# Side-chain swaps in a minibinder against uridine kinase

Target, uridine kinase from Ureaplasma parvum serovar 3 (possibly one domain of it): MNTKSPILILIAGASGSGKTTFANEIIARIPKNTTSVVICQDSYYISNSQLNKKERRLINYDHPSSFEWELMREQLSDIKKRKKIKVPIYDYKTEIRLDKTIDISDVDVIVLEGIYAIYDDVINQIADLKIFIETPKDECLIRRILRDVNERNRSFESVITQWRSTVSPMYDQFVEPSKKNANVSVLWNEHNRVALHLIHKWINNIH

Starting minibinder: MKKTKLAENIEELMELVKENKTPEALIDIIFQNALKFLKRKDILRKVVKELGKLLPDFSVSFEGDTAIIGFAGVDLRLPVKPDN

Co-folded model of the target and the binder:
Amino acid sequence: MNTKSPILILIAGASGSGKTTFANEIIARIPKNTTSVVICQDSYYISNSQLNKKERRLINYDHPSSFEWELMREQLSDIKKRKKIKVPIYDYKTEIRLDKTIDISDVDVIVLEGIYAIYDDVINQIADLKIFIETPKDECLIRRILRDVNERNRSFESVITQWRSTVSPMYDQFVEPSKKNANVSVLWNEHNRVALHLIHKWINNIH
Amino acid sequence: MKKTKLAENIEELMELVKENKTPEALIDIIFQNALKFLKRKDILRKVVKELGKLLPDFSVSFEGDTAIIGFAGVDLRLPVKPDN
Repeated sequence: MNTKSPILILIAGASGSGKTTFANEIIARIPKNTTSVVICQDSYYISNSQLNKKERRLINYDHPSSFEWELMREQLSDIKKRKKIKVPIYDYKTEIRLDKTIDISDVDVIVLEGIYAIYDDVINQIADLKIFIETPKDECLIRRILRDVNERNRSFESVITQWRSTVSPMYDQFVEPSKKNANVSVLWNEHNRVALHLIHKWINNIH
Repeated sequence: MKKTKLAENIEELMELVKENKTPEALIDIIFQNALKFLKRKDILRKVVKELGKLLPDFSVSFEGDTAIIGFAGVDLRLPVKPDN
């Protein structure tokens, strides 16, 4: 019988900051007898299936109101109690939530990563560790161009236009100020070994 | 003159820092000893003054009642009591 509460870690930072890589590196160092999962906050985008595709592309997905906060709060509370949750699947190409889910139950370590991972007071209160990844905006933009052009079928010009119109302003207004909620800020570099070491030691001392 | 508990704690920390060379070992020392020094801002300022002599990338700043302790690309954000 597992008598310890699961560990909930939140990882926030700009689009392109390396949040997902950092989350995966944390999980990779957990002992093999400890179960873990990474949940992408993008899974919780509100499905706007009532809108056509042209209309959905006009939505500001970088604004906090684009997320289904009540579902996120409920599911993170449930998984902390070792309850089963059904995490939605969001399709970046159609911009719609798919009909299927990812079932997650009874895990020891949960990582939620996303630009707004440490934004919400309710989620912050149930989290055990809140991390903000500090990556310079120019590096974030470079990484975002490479990803979106190579993997998401976007033009160079559309990425820059979106950056200027929504990504950068929403970062300044909402994402960066949420850093005040972090327990730890990590300066971006390639695989910050010191940060990973500290977090790994923290996980081992609790579990 | 009798040493205070604070002076003893600072001396222990300085010796641990001198004996350890890797950033990983140093962040462990900083984190493990943080609670000894986070009682008040004035205590933490004394610690920063002494550690800064050995660790030039070690820093402390404050946002209200939060101390931001920086080393090796990591900022620890910990509560601290105001000055007397």

The target site combines a helix bearing V194, A195, L198, K201 and W202 with a strand running from V184 to L187. The binder meets it mainly through its second helix and third strand. Below, residues numbered up to 84 are the binder's, and higher numbers are the target's.

All complexes here are modeled, so structures and outcomes are predictions rather than measurements. Each mutant is made from, and compared with, the working design, meaning the best one so far.

## E24->Y/D75->S

What happens with tyrosine in the second helix and serine in the third strand?

Result: The mutant is predicted to bind worse. Y24 lies against target R193, V194 and H197 but cannot form E24's salt bridge to R193. S75 keeps the backbone hydrogen bond to S185, while binder V74 and R77 lose some packing. Either swap could be responsible.

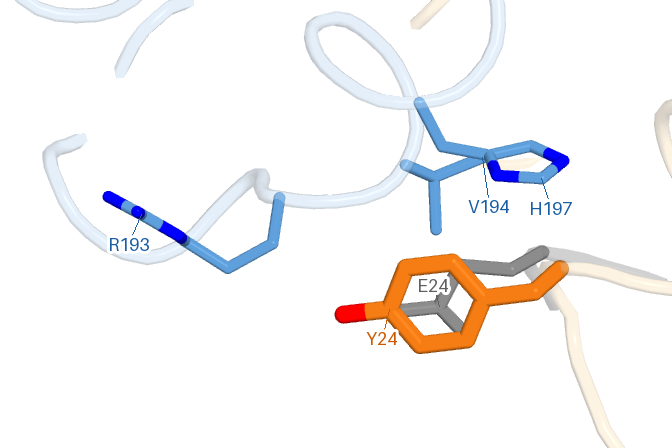
E24->Y, with the old side chain gray, the new one orange, and target R193, V194 and H197 blue. Throughout, dashed lines are the polar contacts of just the one model drawn; the description keeps to bonds found in a majority of the models.

## E24->L

How does leucine alone fare at this helix position?

Result: Predicted affinity is about the same, and E24 stays. Leucine still rests on target H197 but gives up the bridge to R193. That bridge may be dispensable, although new contacts from binder M1 and K3 could mask its loss.

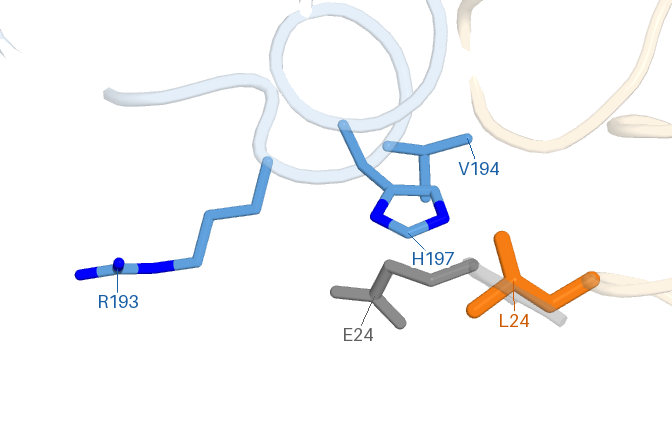
E24->L beside target R193, V194 and H197.

## E24->Q/V74->N

What do amides in the second helix and third strand do?

Result: The calculation disfavors them. No reliable bound arrangement emerges, so the new contacts are unknown. V74 normally sits against target V194 and A195, a nonpolar patch that probably suits asparagine poorly, but E24's charge disappears at the same time.

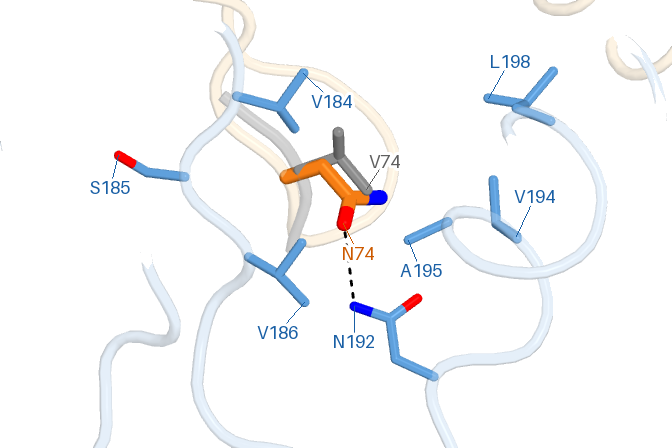
V74->N among target residues including V186, V194 and A195.

## I27->F/A72->N

What about a ring in the second helix and an amide in the loop before the third strand?

Result: The pair is expected to reduce affinity. F27 touches target V194 and L198, as isoleucine does, whereas N72 only grazes V194, which alanine rests against. The binder also loses E24's salt bridge and D28's hydrogen bond to H197. Neither swap is tested alone.

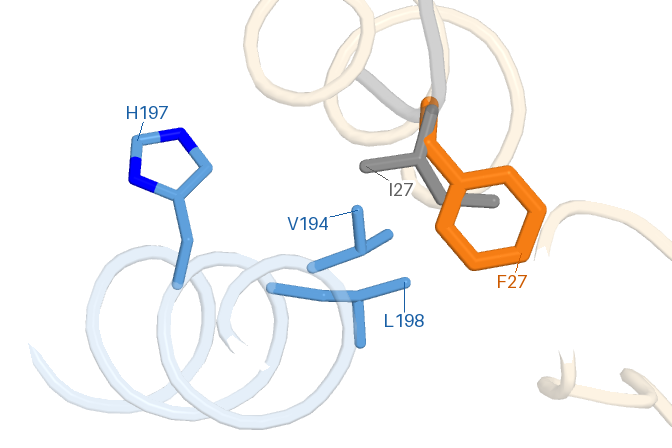
I27->F beside target V194, H197 and L198.

## P23->Y/V74->F

How do aromatic residues fare in the second helix and third strand?

Result: By the model, this mutant is far less likely to bind, and its placement is uncertain. In the working design, P23 skims target V194, and V74 fits against V194 and A195. The rings may be too bulky for that spot.

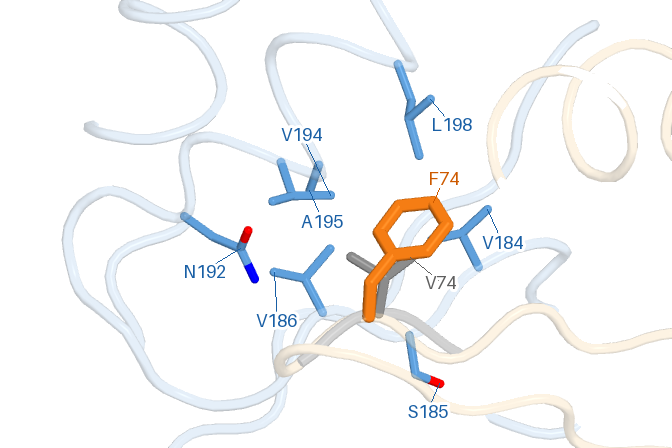
V74->F among target residues including V194, A195 and L198.

## V74->Q/D75->Y

What follows from swapping two neighbors in the third strand?

Result: Binding is predicted to be far worse, with no trustworthy complex to inspect. Glutamine puts a longer, polar side chain where valine meets target V194 and A195. That may disturb the adjoining backbone pairing, though this mutant alone cannot separate the swaps.

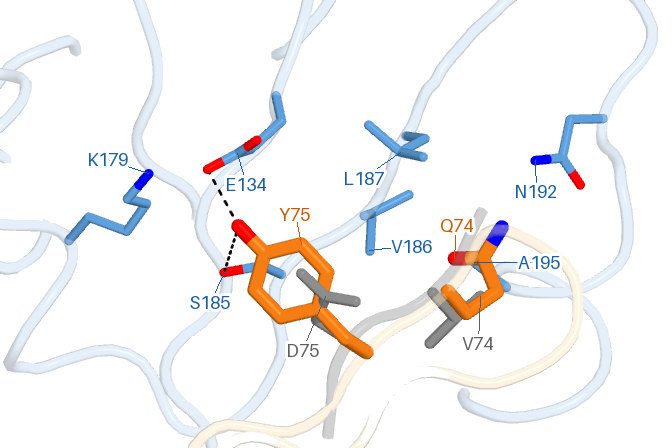
V74->Q/D75->Y with target residues including S185, L187 and A195.

## E24->T/R77->Q

What if a helix charge and a strand charge both become neutral?

Result: The calculation disfavors the pair. T24 has no lasting contact with the target, and binder I27 and D28 lose their contacts with V194 and H197, respectively. Q77 keeps arginine's contacts and adds hydrogen bonds to K179 and S185, so the cost plausibly lies along the helix.

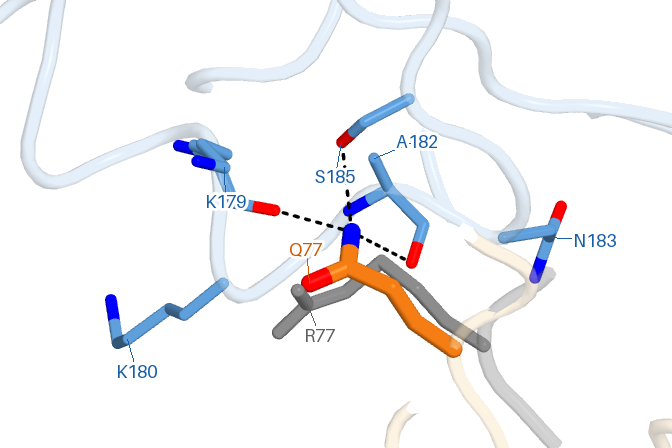
R77->Q near target K179, K180, A182, N183 and S185.

## D75->Y

How does tyrosine in the third strand do by itself?

Result: It is expected to enhance affinity and joins the working design. The backbone bond to target S185 persists, and the ring adds packing against L187, a nonpolar partner ill suited to aspartate. Binder G73 loses a hydrogen bond to N192. This outcome points to V74->Q as the likely problem in the earlier pair.

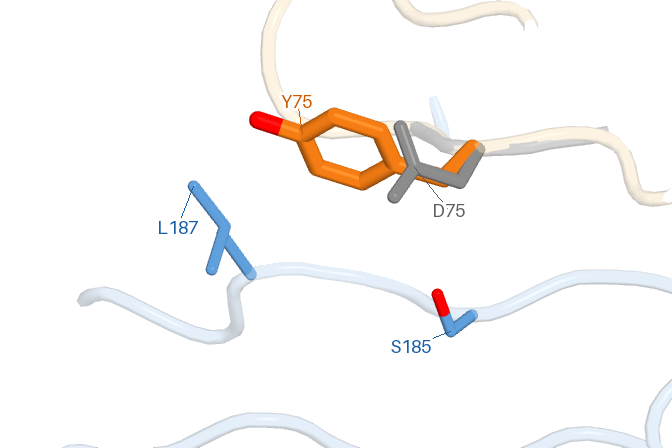
D75->Y beside target S185 and L187.

## T4->H

Does histidine in the N-terminal loop make a difference?

Result: The calculation has no clear preference, so T4 stays. Both residues hydrogen-bond to target K201. Histidine also leans on that lysine while binder D28 stops doing so, which may amount to an even trade.

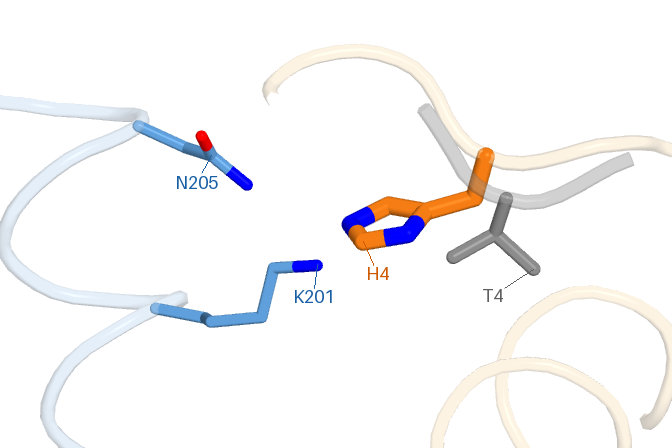
T4->H near target K201 and N205.

## D28->E/Y75->W

What comes of a longer acid in the helix and a larger ring in the strand?

Result: Expected affinity hardly changes, and neither swap is kept. W75 reaches target E134 as well as L187. E28 holds on to H197 but lacks aspartate's salt bridge to K201, so gain and loss may cancel.

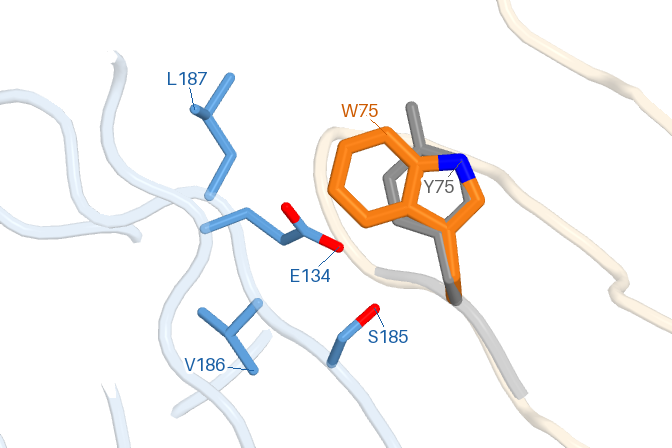
Y75->W beside target E134, S185, V186 and L187.

## L38->Q/A72->E

How do glutamine in the second helix and glutamate in the loop before the third strand fare?

Result: The mutant is predicted to bind better and becomes the working design. Q38 brushes target N183, whereas leucine has no stable partner. E72 still lies against V194 but loses a backbone bond to N192. Binder D28 and F31 gain packing on L198 and L129, respectively, perhaps reflecting a better-seated helix. Neither swap can take the credit alone.

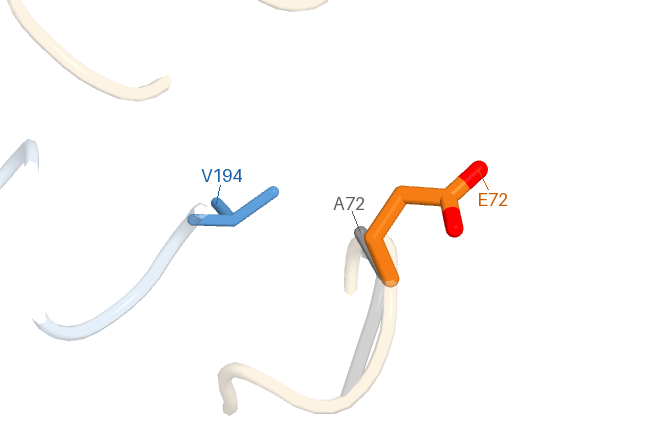
A72->E beside target V194.

## L6->Q

What does a polar side chain do in the N-terminal loop?

Result: Predicted binding is essentially unchanged, and L6 remains. Either residue only skirts target N205. New hydrogen bonds from binder T4 and Q32 bring no evident benefit.

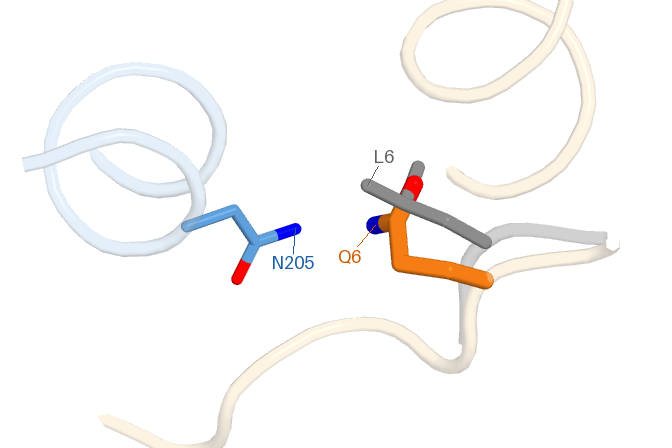
L6->Q near target N205.

## Q32->Y/Y75->K

What if the helix gains a tyrosine and the strand trades one for lysine?

Result: This is expected to reduce affinity and is set aside. K75 forms a salt bridge with target E134, and Y32 hydrogen-bonds to N205. However, Q32's contact with W202 goes, as does the packing of binder I27 and D28 on L198. The new polar contacts apparently fail to make up for it.

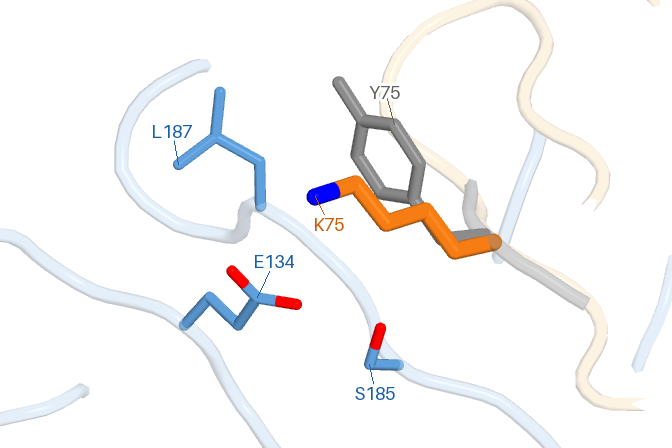
Y75->K beside target E134, S185 and L187.

## I27->E/K41->D

What do acids in the second helix and the following loop do?

Result: The calculation strongly favors the pair, and both enter the working design. E27 only grazes target V194 and L198, where isoleucine rests on L198, and position 41 has no lasting contact before or after. Binder Q32 and Q38 gain hydrogen bonds to the L198 backbone and N183, respectively, while F31 loses some packing. These contacts do not readily explain so large a gain. Added negative charge may suit a site bearing several lysines.

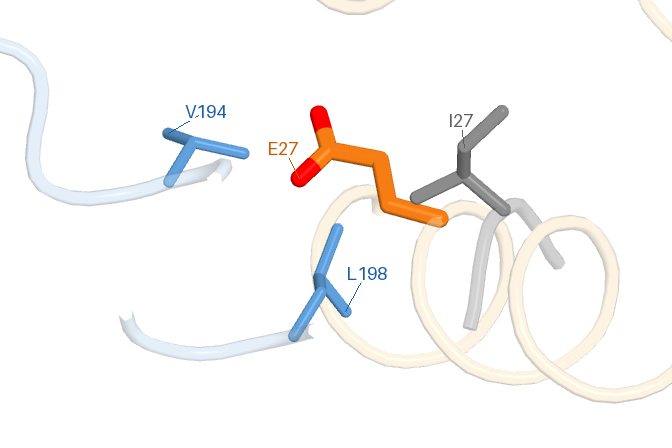
I27->E near target V194 and L198.

## K5->E/Q32->M

How does an N-terminal charge reversal fare alongside methionine in the helix?

Result: The mutant is about as likely to bind, by the model, and is not adopted. E5 gains a salt bridge to target K201. M32 lies against K201, W202 and N205 but cannot make glutamine's hydrogen bond to the L198 backbone, possibly offsetting the gains.

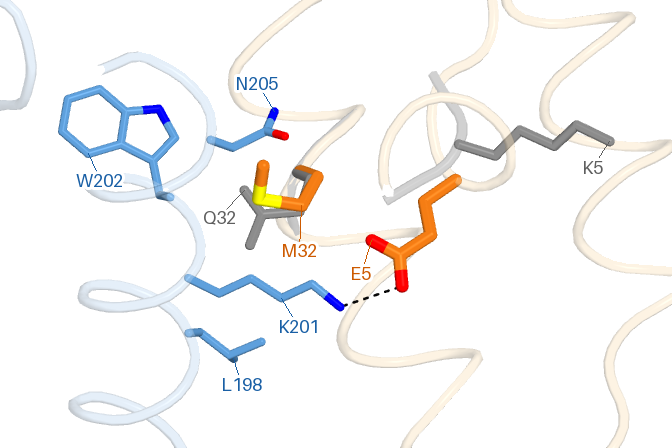
K5->E/Q32->M with target L198, K201, W202 and N205.

## K2->E/Y75->W

What about a different N-terminal reversal, with tryptophan in the strand?

Result: Predicted affinity holds level, so the working design stands. Position 2 stays at the fringe, near target K201. W75 again adds packing on E134 and L187, yet neither mutant containing it suggests an advantage over tyrosine.

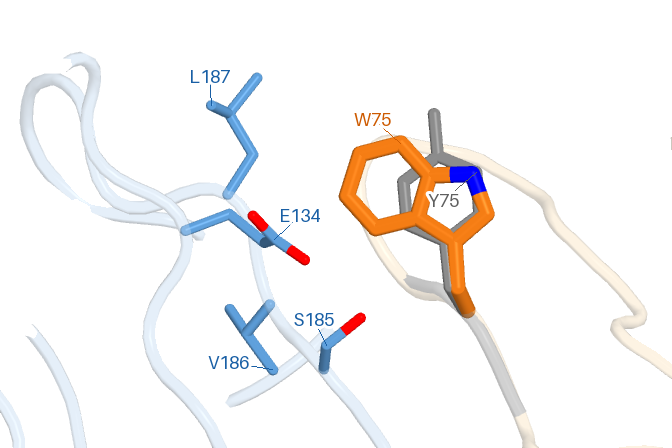
Y75->W with target E134, S185, V186 and L187.

## M1->Q

Does the identity of the first residue matter?

Result: The calculation rates the two about equally, and M1 stays. Methionine's packing against target K201 and N204 gives way to a hydrogen bond with N204, suggesting that this edge accepts either chemistry.

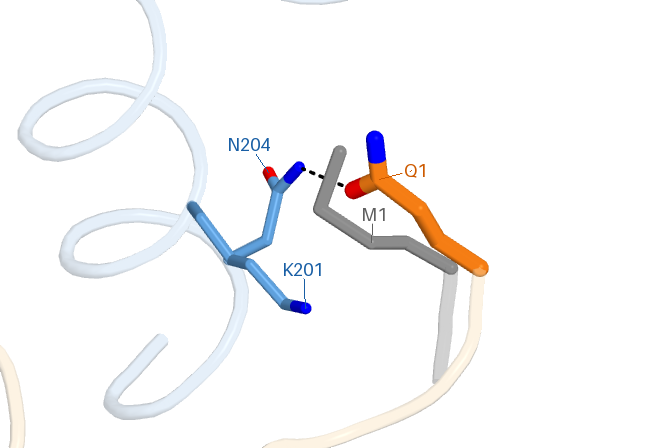
M1->Q near target K201 and N204.

## E72->S

What does serine do in the loop before the third strand?

Result: Expected affinity is much the same, and E72 is retained. Serine keeps the contact with target V194 and restores the backbone bond to N192, so a negative charge here appears unnecessary.

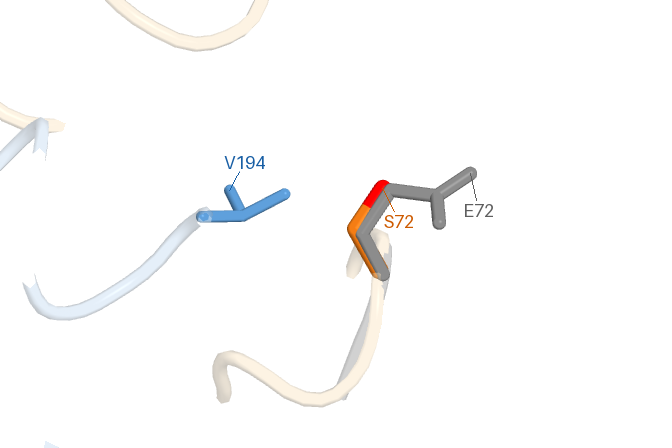
E72->S beside target V194.

## Which design comes out best?

The best design carries I27->E/L38->Q/K41->D/A72->E/D75->Y. It is predicted to bind far better than the start, with a confidently modeled interface.

Its sequence: MKKTKLAENIEELMELVKENKTPEALEDIIFQNALKFQKRDDILRKVVKELGKLLPDFSVSFEGDTAIIGFEGVYLRLPVKPDN

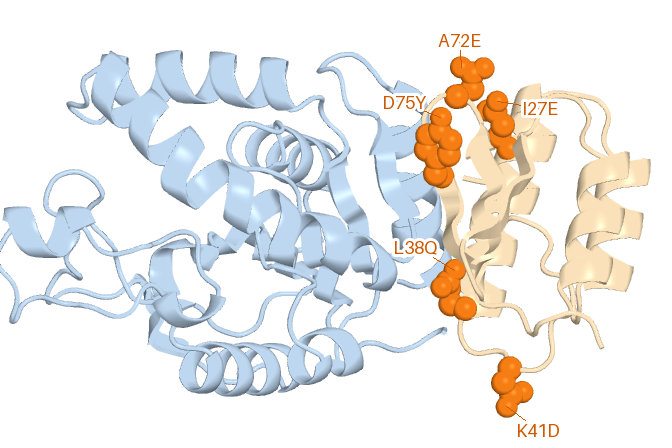
The final complex, with the target pale blue, the binder pale orange and the swapped side chains as orange spheres.

## What does this target want from a binder?

The predictions favor backbone pairing with the target strand: binder G73, Y75 and R77 bond to L187, S185 and N183. Tyrosine is preferred to aspartate at 75, and tryptophan seems comparable. Position 74 appears to need a compact nonpolar side chain, such as valine, against A195.

Along the binder helix, the favored design sets nonpolar F31 against L198 and I199, and L35 against L129 and W202, though neither position is varied. Polar residues surround them: D28 bridges to K201, Q32 rests on W202, and Q38 bonds to N183. Acids at 27 and 41 are favored as a pair, while the N-terminal swaps matter little.

The predictions argue against polar or bulky replacements for V74 and against trading packing on L198 and W202 for new polar contacts, although both warnings rest on paired swaps.